Side-chain substitutions in a minibinder against a Marinomonas beta-barrel protein

A surface of beta strands rich in leucine, phenylalanine and glycine poses a problem of fit: a helical binder must cover nonpolar ridges and shallow hollows while accommodating polar groups in the adjoining loops. The target presenting this surface is an outer membrane protein beta-barrel domain-containing protein from an unclassified Marinomonas.

Target sequence: MKILLLFMISFSHFLYADEETLESDVNDTFYLGGAFVTWNYDESGEVYSPISFEGIFDYELFNPLEISLRLGMGFGDAENEDVSNRTVGVDLYKLLYFKPYLSFEDARLYALFGYADYDISSNTKAQASGVSYGIGADYNLFDVSKLFIEWRTMPDNGAFELSSISIGLTLPY

Starting design: DALEYFRRLRRRSRDDDDDDDDDEERLRKIEEAEKVLNFAESFFDVAYELASGYSGFDKEKFDFAKKVMMSIFSIPLLKYIQ

Structure prediction before any mutation:
Amino acid sequence: MKILLLFMISFSHFLYADEETLESDVNDTFYLGGAFVTWNYDESGEVYSPISFEGIFDYELFNPLEISLRLGMGFGDAENEDVSNRTVGVDLYKLLYFKPYLSFEDARLYALFGYADYDISSNTKAQASGVSYGIGADYNLFDVSKLFIEWRTMPDNGAFELSSISIGLTLPY
Amino acid sequence: DALEYFRRLRRRSRDDDDDDDDDEERLRKIEEAEKVLNFAESFFDVAYELASGYSGFDKEKFDFAKKVMMSIFSIPLLKYIQ
Repeated sequence: MKILLLFMISFSHFLYADEETLESDVNDTFYLGGAFVTWNYDESGEVYSPISFEGIFDYELFNPLEISLRLGMGFGDAENEDVSNRTVGVDLYKLLYFKPYLSFEDARLYALFGYADYDISSNTKAQASGVSYGIGADYNLFDVSKLFIEWRTMPDNGAFELSSISIGLTLPY
Repeated sequence: DALEYFRRLRRRSRDDDDDDDDDEERLRKIEEAEKVLNFAESFFDVAYELASGYSGFDKEKFDFAKKVMMSIFSIPLLKYIQ
């Protein structure tokens, strides 16, 4: 805990040292976005890949850090080929991330670190909340939009593993 | 429909021949906004094809989410073309 705090403080000092070169970027831009999400639910080798949509609200705190708030819901429950009469789906979920990024000419590489709260619909109901993290990349498309692809993992309660891959768009407001 | 709204804006902008440089830049931005919405529409079409094979697929939720997302994308695009 104290080592993580020291890292965050050191990272903040590094950001302040470079702030003048980076302040030319838009620091107060609000982004609206949406994504199609494919999940990987793995319970002891039983794999299900449900799907959802996810709304994204990003806010630039300062270059190079955003906060990302997300709300999603499932619309397609999955079956496993080897298991009859069972489906697994993602229900409503809420996500809050710090989203640090590295900028290149038309692209960014970013990480996600934050908190997730989600429900799984199945024969065995599952609910989990806790730390979530991931990585992604976005690319400037059509003058005003960013196309992104993203991978992340979700907290679990020891019964299963849950991760996702998503593709979507964000637009500055 | 958000995409049709932007198509009508483009047609009005093209028909309003004021010979103003601001009008040309606005037309260019409207065309870029249409590209974004066309891409999003195509993306939802692909997502529908993939999702429709799921046993738990809920078409009404899908259609509602698409309508909401296309409308939400319109907000920043309207600001962009101003």

This 82-residue minibinder meets the target through its second and third helices and the loop between them. All structures are computed, and each change in binding reflects a prediction for that variant's interface rather than a measurement. Each trial is compared with the working design, the best variant up to that point.

Trial 1. As far as binding the target goes, Pro76Leu is predicted to be beneficial. In the binder's third helix, proline lies against target Leu171 and Tyr173; leucine keeps both and also reaches target Leu32. A longer nonpolar side chain that better suits a helix plausibly explains the gain, although contacts elsewhere also shift. The substitution is carried forward.

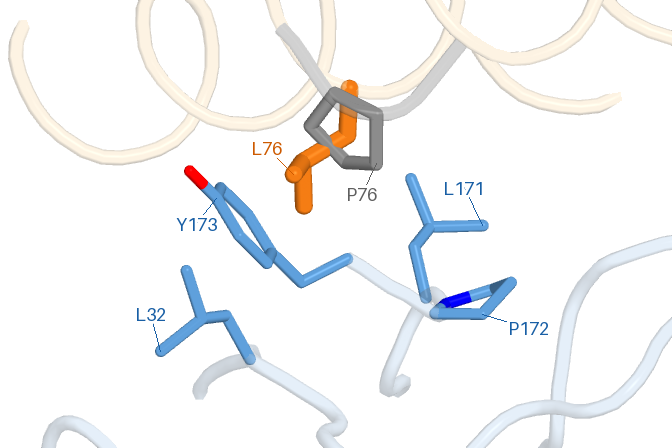
Pro76Leu, with the old binder laid onto the new pose, the old side chain in gray, the new one in orange, and target Leu32, Leu171, Pro172 and Tyr173 in blue. Here and below, any dashes link polar atoms that lie close in one sampled model; a bond that most other predictions lack is treated as absent in the text.

Trial 2. According to the prediction, the Tyr80Gln variant binds the target far worse than the working design. Near the end of the third helix, tyrosine hydrogen-bonds to target Asp143 and rests on Val144, whereas glutamine only grazes target Val144, Pro172 and Tyr173. A flexible amide apparently cannot replace the ring's reach and packing surface. Tyrosine stays.

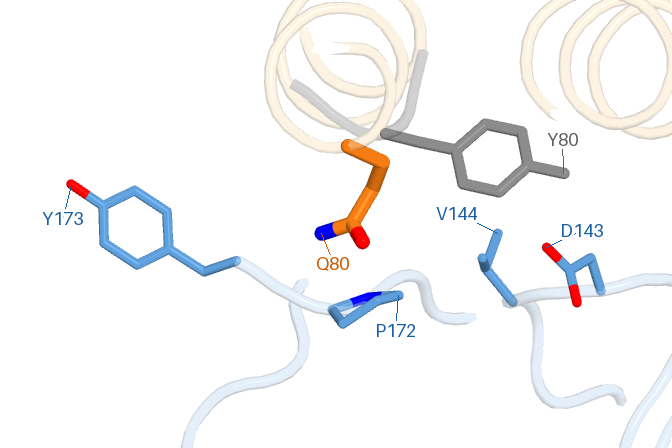
Tyr80Gln beside target Asp143, Val144, Pro172 and Tyr173.

Trial 3. What is modeled in this case is Val46Ala, and it appears to leave binding essentially unaffected. Neither side chain at this second-helix position makes lasting contact with the target, which probably explains the indifference. Binder Lys61 gains contact with target Met73 and a hydrogen bond to the Gly74 backbone, without evident benefit. Valine is retained.

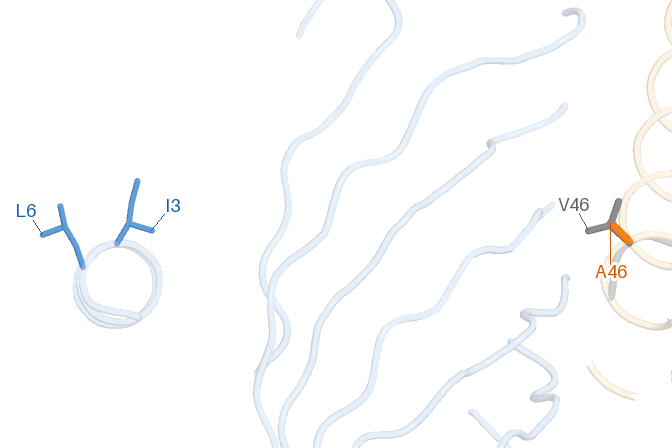
Val46Ala, shown with target Ile3 and Leu6.

Trial 4. Should Phe73Leu be adopted, the target is expected to be held far more weakly. The phenylalanine, in the third helix, covers target Gly33, Leu169 and Leu171. Because glycine has no side chain, it may leave a hollow that a broad ring fills better than leucine can. The variant cannot be placed reliably on the target, so its contacts are unknown, and it is discarded.

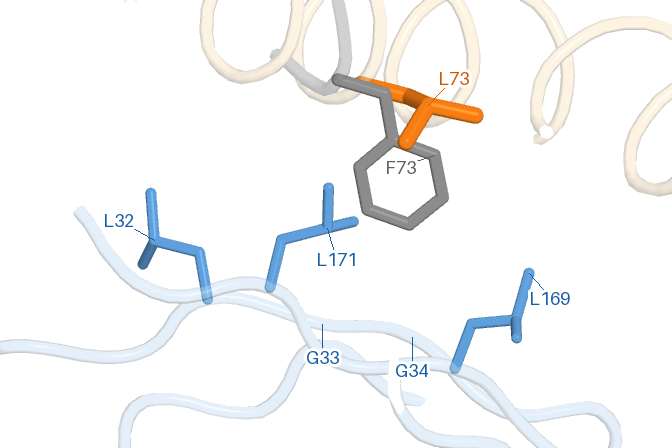
Phe73Leu with target Leu32, Gly33, Gly34, Leu169 and Leu171.

Trial 5. For predicted binding, Phe39Tyr is severely detrimental. This second-helix ring sits among target Leu141, Phe142, Leu147 and Leu169. Tyrosine adds only a hydroxyl, but burying one without a hydrogen-bond partner is costly. That explanation remains an inference, since the variant yields no trustworthy bound arrangement. Phenylalanine stays.

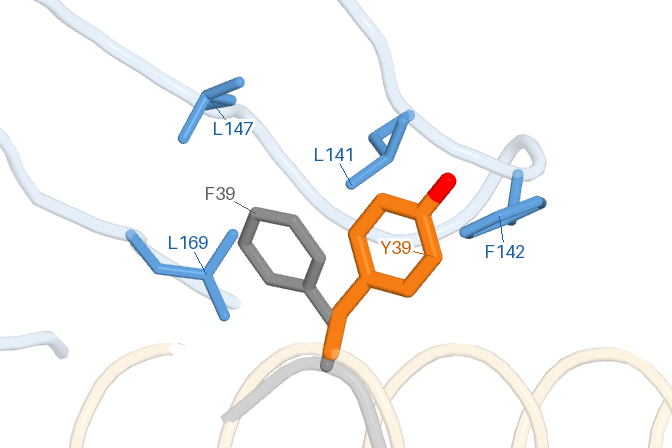
Phe39Tyr with target Leu141, Phe142, Leu147 and Leu169.

Trial 6. The Leu77Val variant is predicted to bind worse than the working design. Leucine extends from the third helix to rest against target Leu171, which valine scarcely reaches. The shorter side chain probably loosens the packing, and its beta branching is also less favorable in a helix. Leucine is kept.

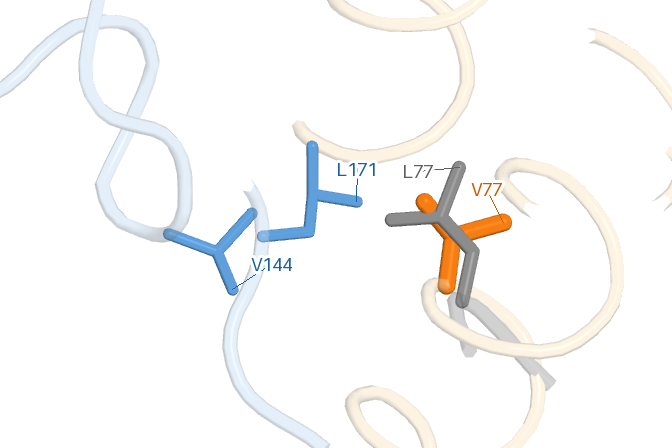
Leu77Val beside target Val144 and Leu171.

Trial 7. The substitution modeled here is Phe43Met, and it appears to enhance binding. In the second helix, phenylalanine contacts target Phe36 and Ile167. Methionine keeps Ile167 and exchanges Phe36 for target Leu147 and Gly168, suggesting that a flexible chain follows these strands better than a rigid ring. Meanwhile, binder Phe44 takes up the contact with target Phe36, and binder Lys61 hydrogen-bonds to the target Gly74 backbone. Met43 joins the working design.

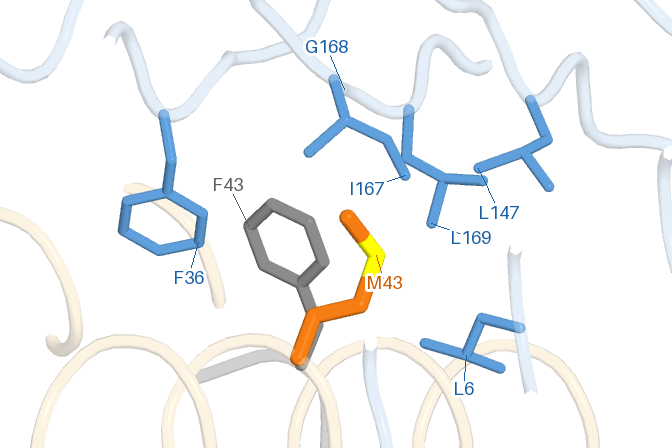
Phe43Met with target Phe36, Leu147, Ile167, Gly168 and Leu169.

Trial 8. With Ser55Pro, the target is expected to be held more weakly. Serine, in the binder's connecting loop, touches and hydrogen-bonds to target Glu79; proline keeps the touch but not the bond. The backbone hydrogen bond between binder Asp58 and target Phe75 also disappears. Proline cannot donate a hydrogen bond, and its ring may constrain the loop unfavorably. Serine remains.

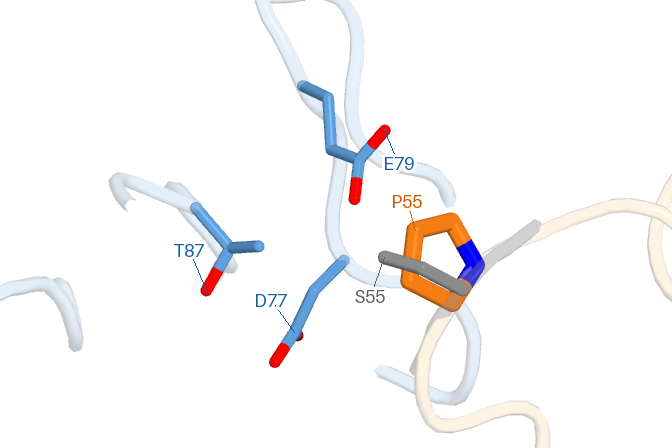
Ser55Pro with target Asp77, Glu79 and Thr87.

Trial 9. As far as computed binding goes, Glu32Asn is beneficial. The second-helix glutamate lies against target Phe142 and Asp143, bringing like charges together. Asparagine leaves Asp143, stays against Phe142 and hydrogen-bonds to its backbone. Both the new bond and relief of repulsion may contribute. Although binder Lys79 loses its hydrogen bond to the target Tyr173 backbone, Asn32 is carried forward.

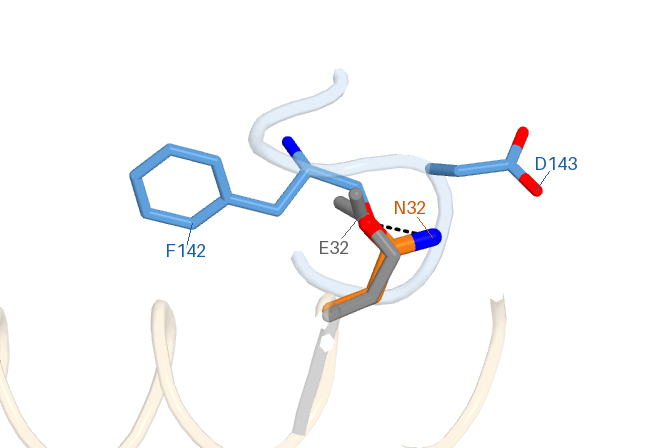
Glu32Asn beside target Phe142 and Asp143.

Trial 10. According to the prediction, the Lys79Arg variant binds about as well as the working design. Both side chains lean from the third helix onto target Tyr173, and arginine restores the hydrogen bond to its backbone. That bond seems to be worth little, perhaps because water competes for it. Lysine is retained.

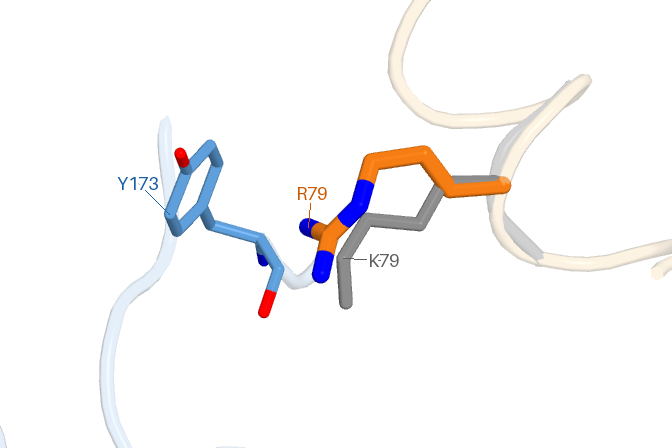
Lys79Arg beside target Tyr173.

Trial 11. When Met69Phe is modeled, it appears to impair binding. Methionine in the third helix spans target Gly33, Gly34 and Phe53; phenylalanine keeps these and adds target Leu169. Elsewhere some contacts form, but binder Val36, Met43 and Lys79 part from target Leu171, Gly168 and Tyr173, respectively. The rigid ring may fit only at the expense of the wider interface. Methionine stays.

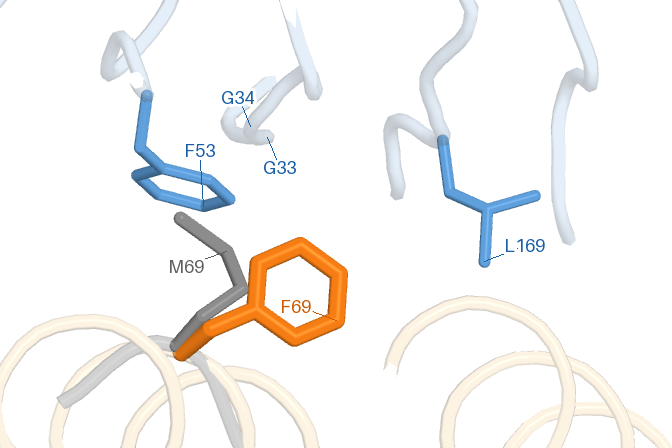
Met69Phe, with the old binder laid onto the new pose, beside target Gly33, Gly34, Phe53 and Leu169.

Trial 12. Should Lys61Leu be adopted, the target is predicted to be held about equally tightly. This third-helix lysine lies along target Met73 and Phe75 and hydrogen-bonds to the Gly74 backbone, while leucine retains only Met73. The lost interactions appear dispensable, consistent with the lack of benefit when the same bond forms in trial 3. The working design is unchanged.

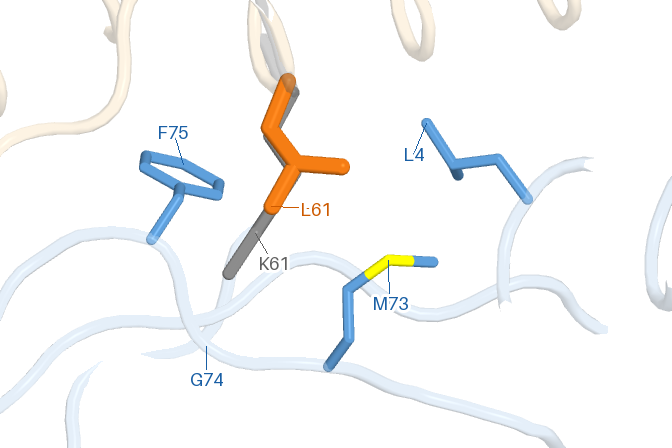
Lys61Leu, with the old binder laid onto the new pose, beside target Met73, Gly74 and Phe75.

Trial 13. In terms of predicted binding, Ala65Ile is neutral. Alanine in the third helix touches target Phe53, and isoleucine also reaches target Phe75. However, binder Met69 loses target Gly34 and binder Ile72 loses target Leu32, so the added bulk may simply trade packing in one place for packing in another. Alanine is kept.

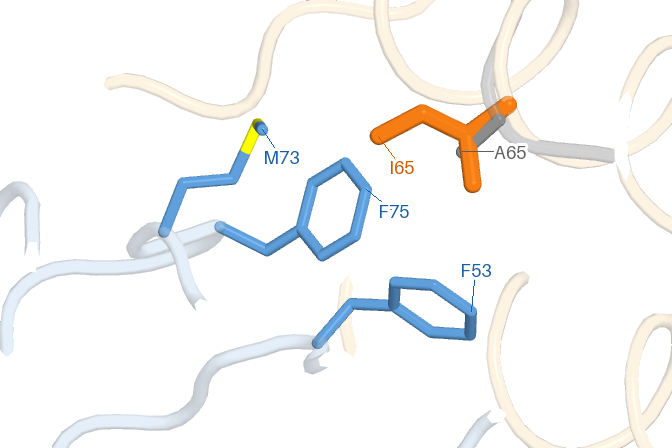
Ala65Ile, with the old binder laid onto the new pose, beside target Phe53, Met73 and Phe75.

Trial 14. The prediction has the Leu77Tyr variant binding far worse than the working design. Leucine now contacts target Val144 as well as Leu171, whereas tyrosine makes no sustained target contact, and binder Lys61 loses its bond to target Gly74. Together with the valine result, this suggests a space suited to leucine, with valine too short and tyrosine too bulky or polar. Leucine again stays.

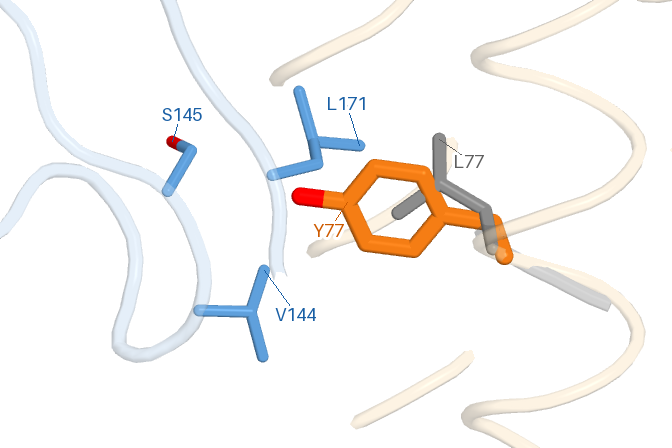
Leu77Tyr with target Val144, Ser145 and Leu171.

Trial 15. What is modeled here is Tyr54Arg, and it appears to leave binding much as it is. The loop tyrosine hydrogen-bonds to the target Ser49 backbone and lies over target Pro50, Ile51 and Gly76. Arginine preserves all but the Pro50 contact and adds a bond to the target Asp77 backbone. Its long chain and flat polar tip seem to do an equivalent job. Tyrosine is retained.

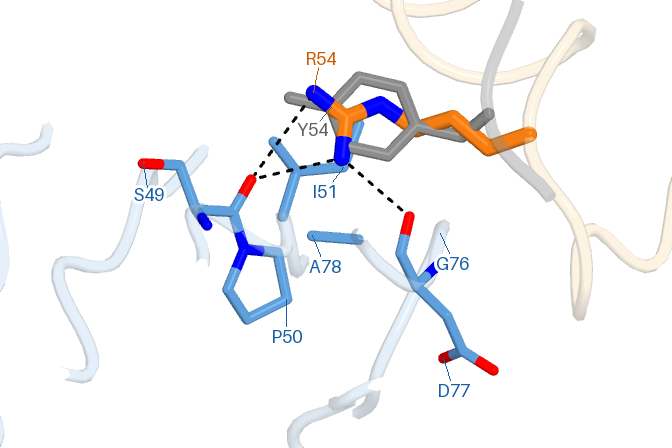
Tyr54Arg with target Ser49, Pro50, Ile51, Gly76 and Asp77.

Trial 16. If Met69Lys is adopted, the expected hold on the target is weaker. Lysine gives up methionine's packing against target Gly33, Gly34 and Phe53 and instead hydrogen-bonds to the backbone of target Glu54. The polar contact probably fails to repay the loss of nonpolar cover. Methionine is kept.

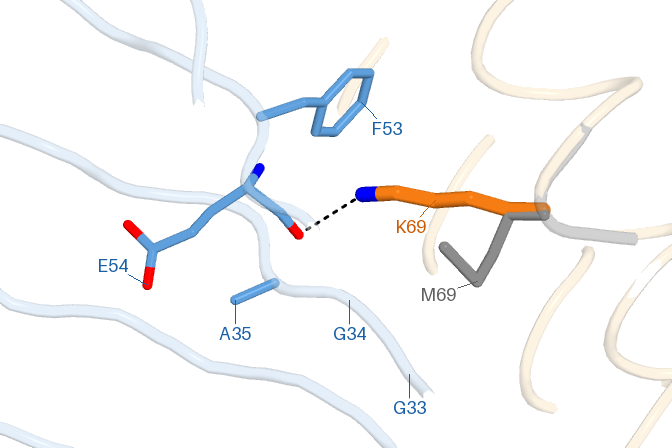
Met69Lys with target Gly33, Gly34, Phe53 and Glu54.

Trial 17. As far as binding goes, Lys35Trp is predicted to be detrimental. Either side chain reaches target Phe142 from the second helix, but with tryptophan, binder Asn32 loses its hydrogen bond to that residue and binder Phe39 loses contact with it. The large indole may crowd its neighbors, and a regained bond between binder Tyr80 and target Asp143 does not compensate. Lysine remains.

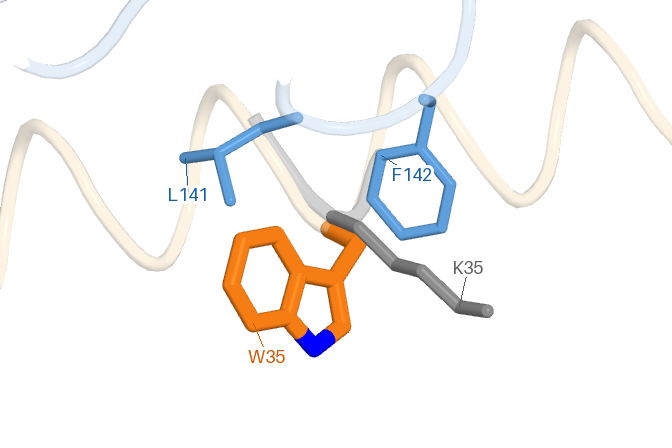
Lys35Trp beside target Leu141 and Phe142.

The best design overall is Glu32Asn+Phe43Met+Pro76Leu. It is predicted to bind far better than the starting design, and its interface is modeled with confidence.

Final design: DALEYFRRLRRRSRDDDDDDDDDEERLRKIENAEKVLNFAESMFDVAYELASGYSGFDKEKFDFAKKVMMSIFSILLLKYIQ

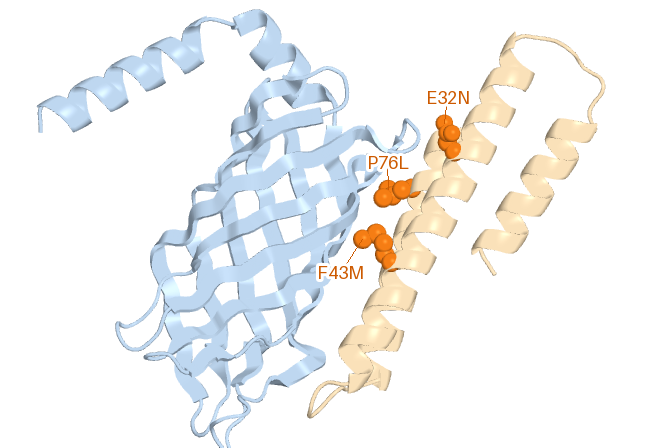
The whole final complex, with the target in pale blue, the binder in pale orange and the side chains that differ from the start as orange spheres.

The predictions favor a binder whose helices lay closely fitted, largely nonpolar side chains across the target's strands. Aromatic residues appear to carry much of the interface: binder Phe39 in the cluster around target Phe142 and Leu147, binder Phe73 over target Gly33, and binder Tyr80 against target Val144. Leucine is favored at binder positions 76 and 77, around target Leu171, and flexible methionine is preferred to phenylalanine at positions 43 and 69, beside the target's strand glycines. Toward the target's loops, small neutral hydrogen-bond donors are favored, namely binder Asn32 and Ser55. Binder positions 46, 54, 61, 65 and 79 tolerate the alternatives tried, and an added contact or hydrogen bond does not by itself bring a predicted gain.

The predictions argue against a hydroxyl at binder position 39, a charge at 69, an acid next to target Asp143, and loss of the ring at binder position 73 or 80. They also disfavor proline at 55 or 76, a shorter or much larger side chain at 77, and a bulky ring at 35 that may compete with its neighbors for target Phe142.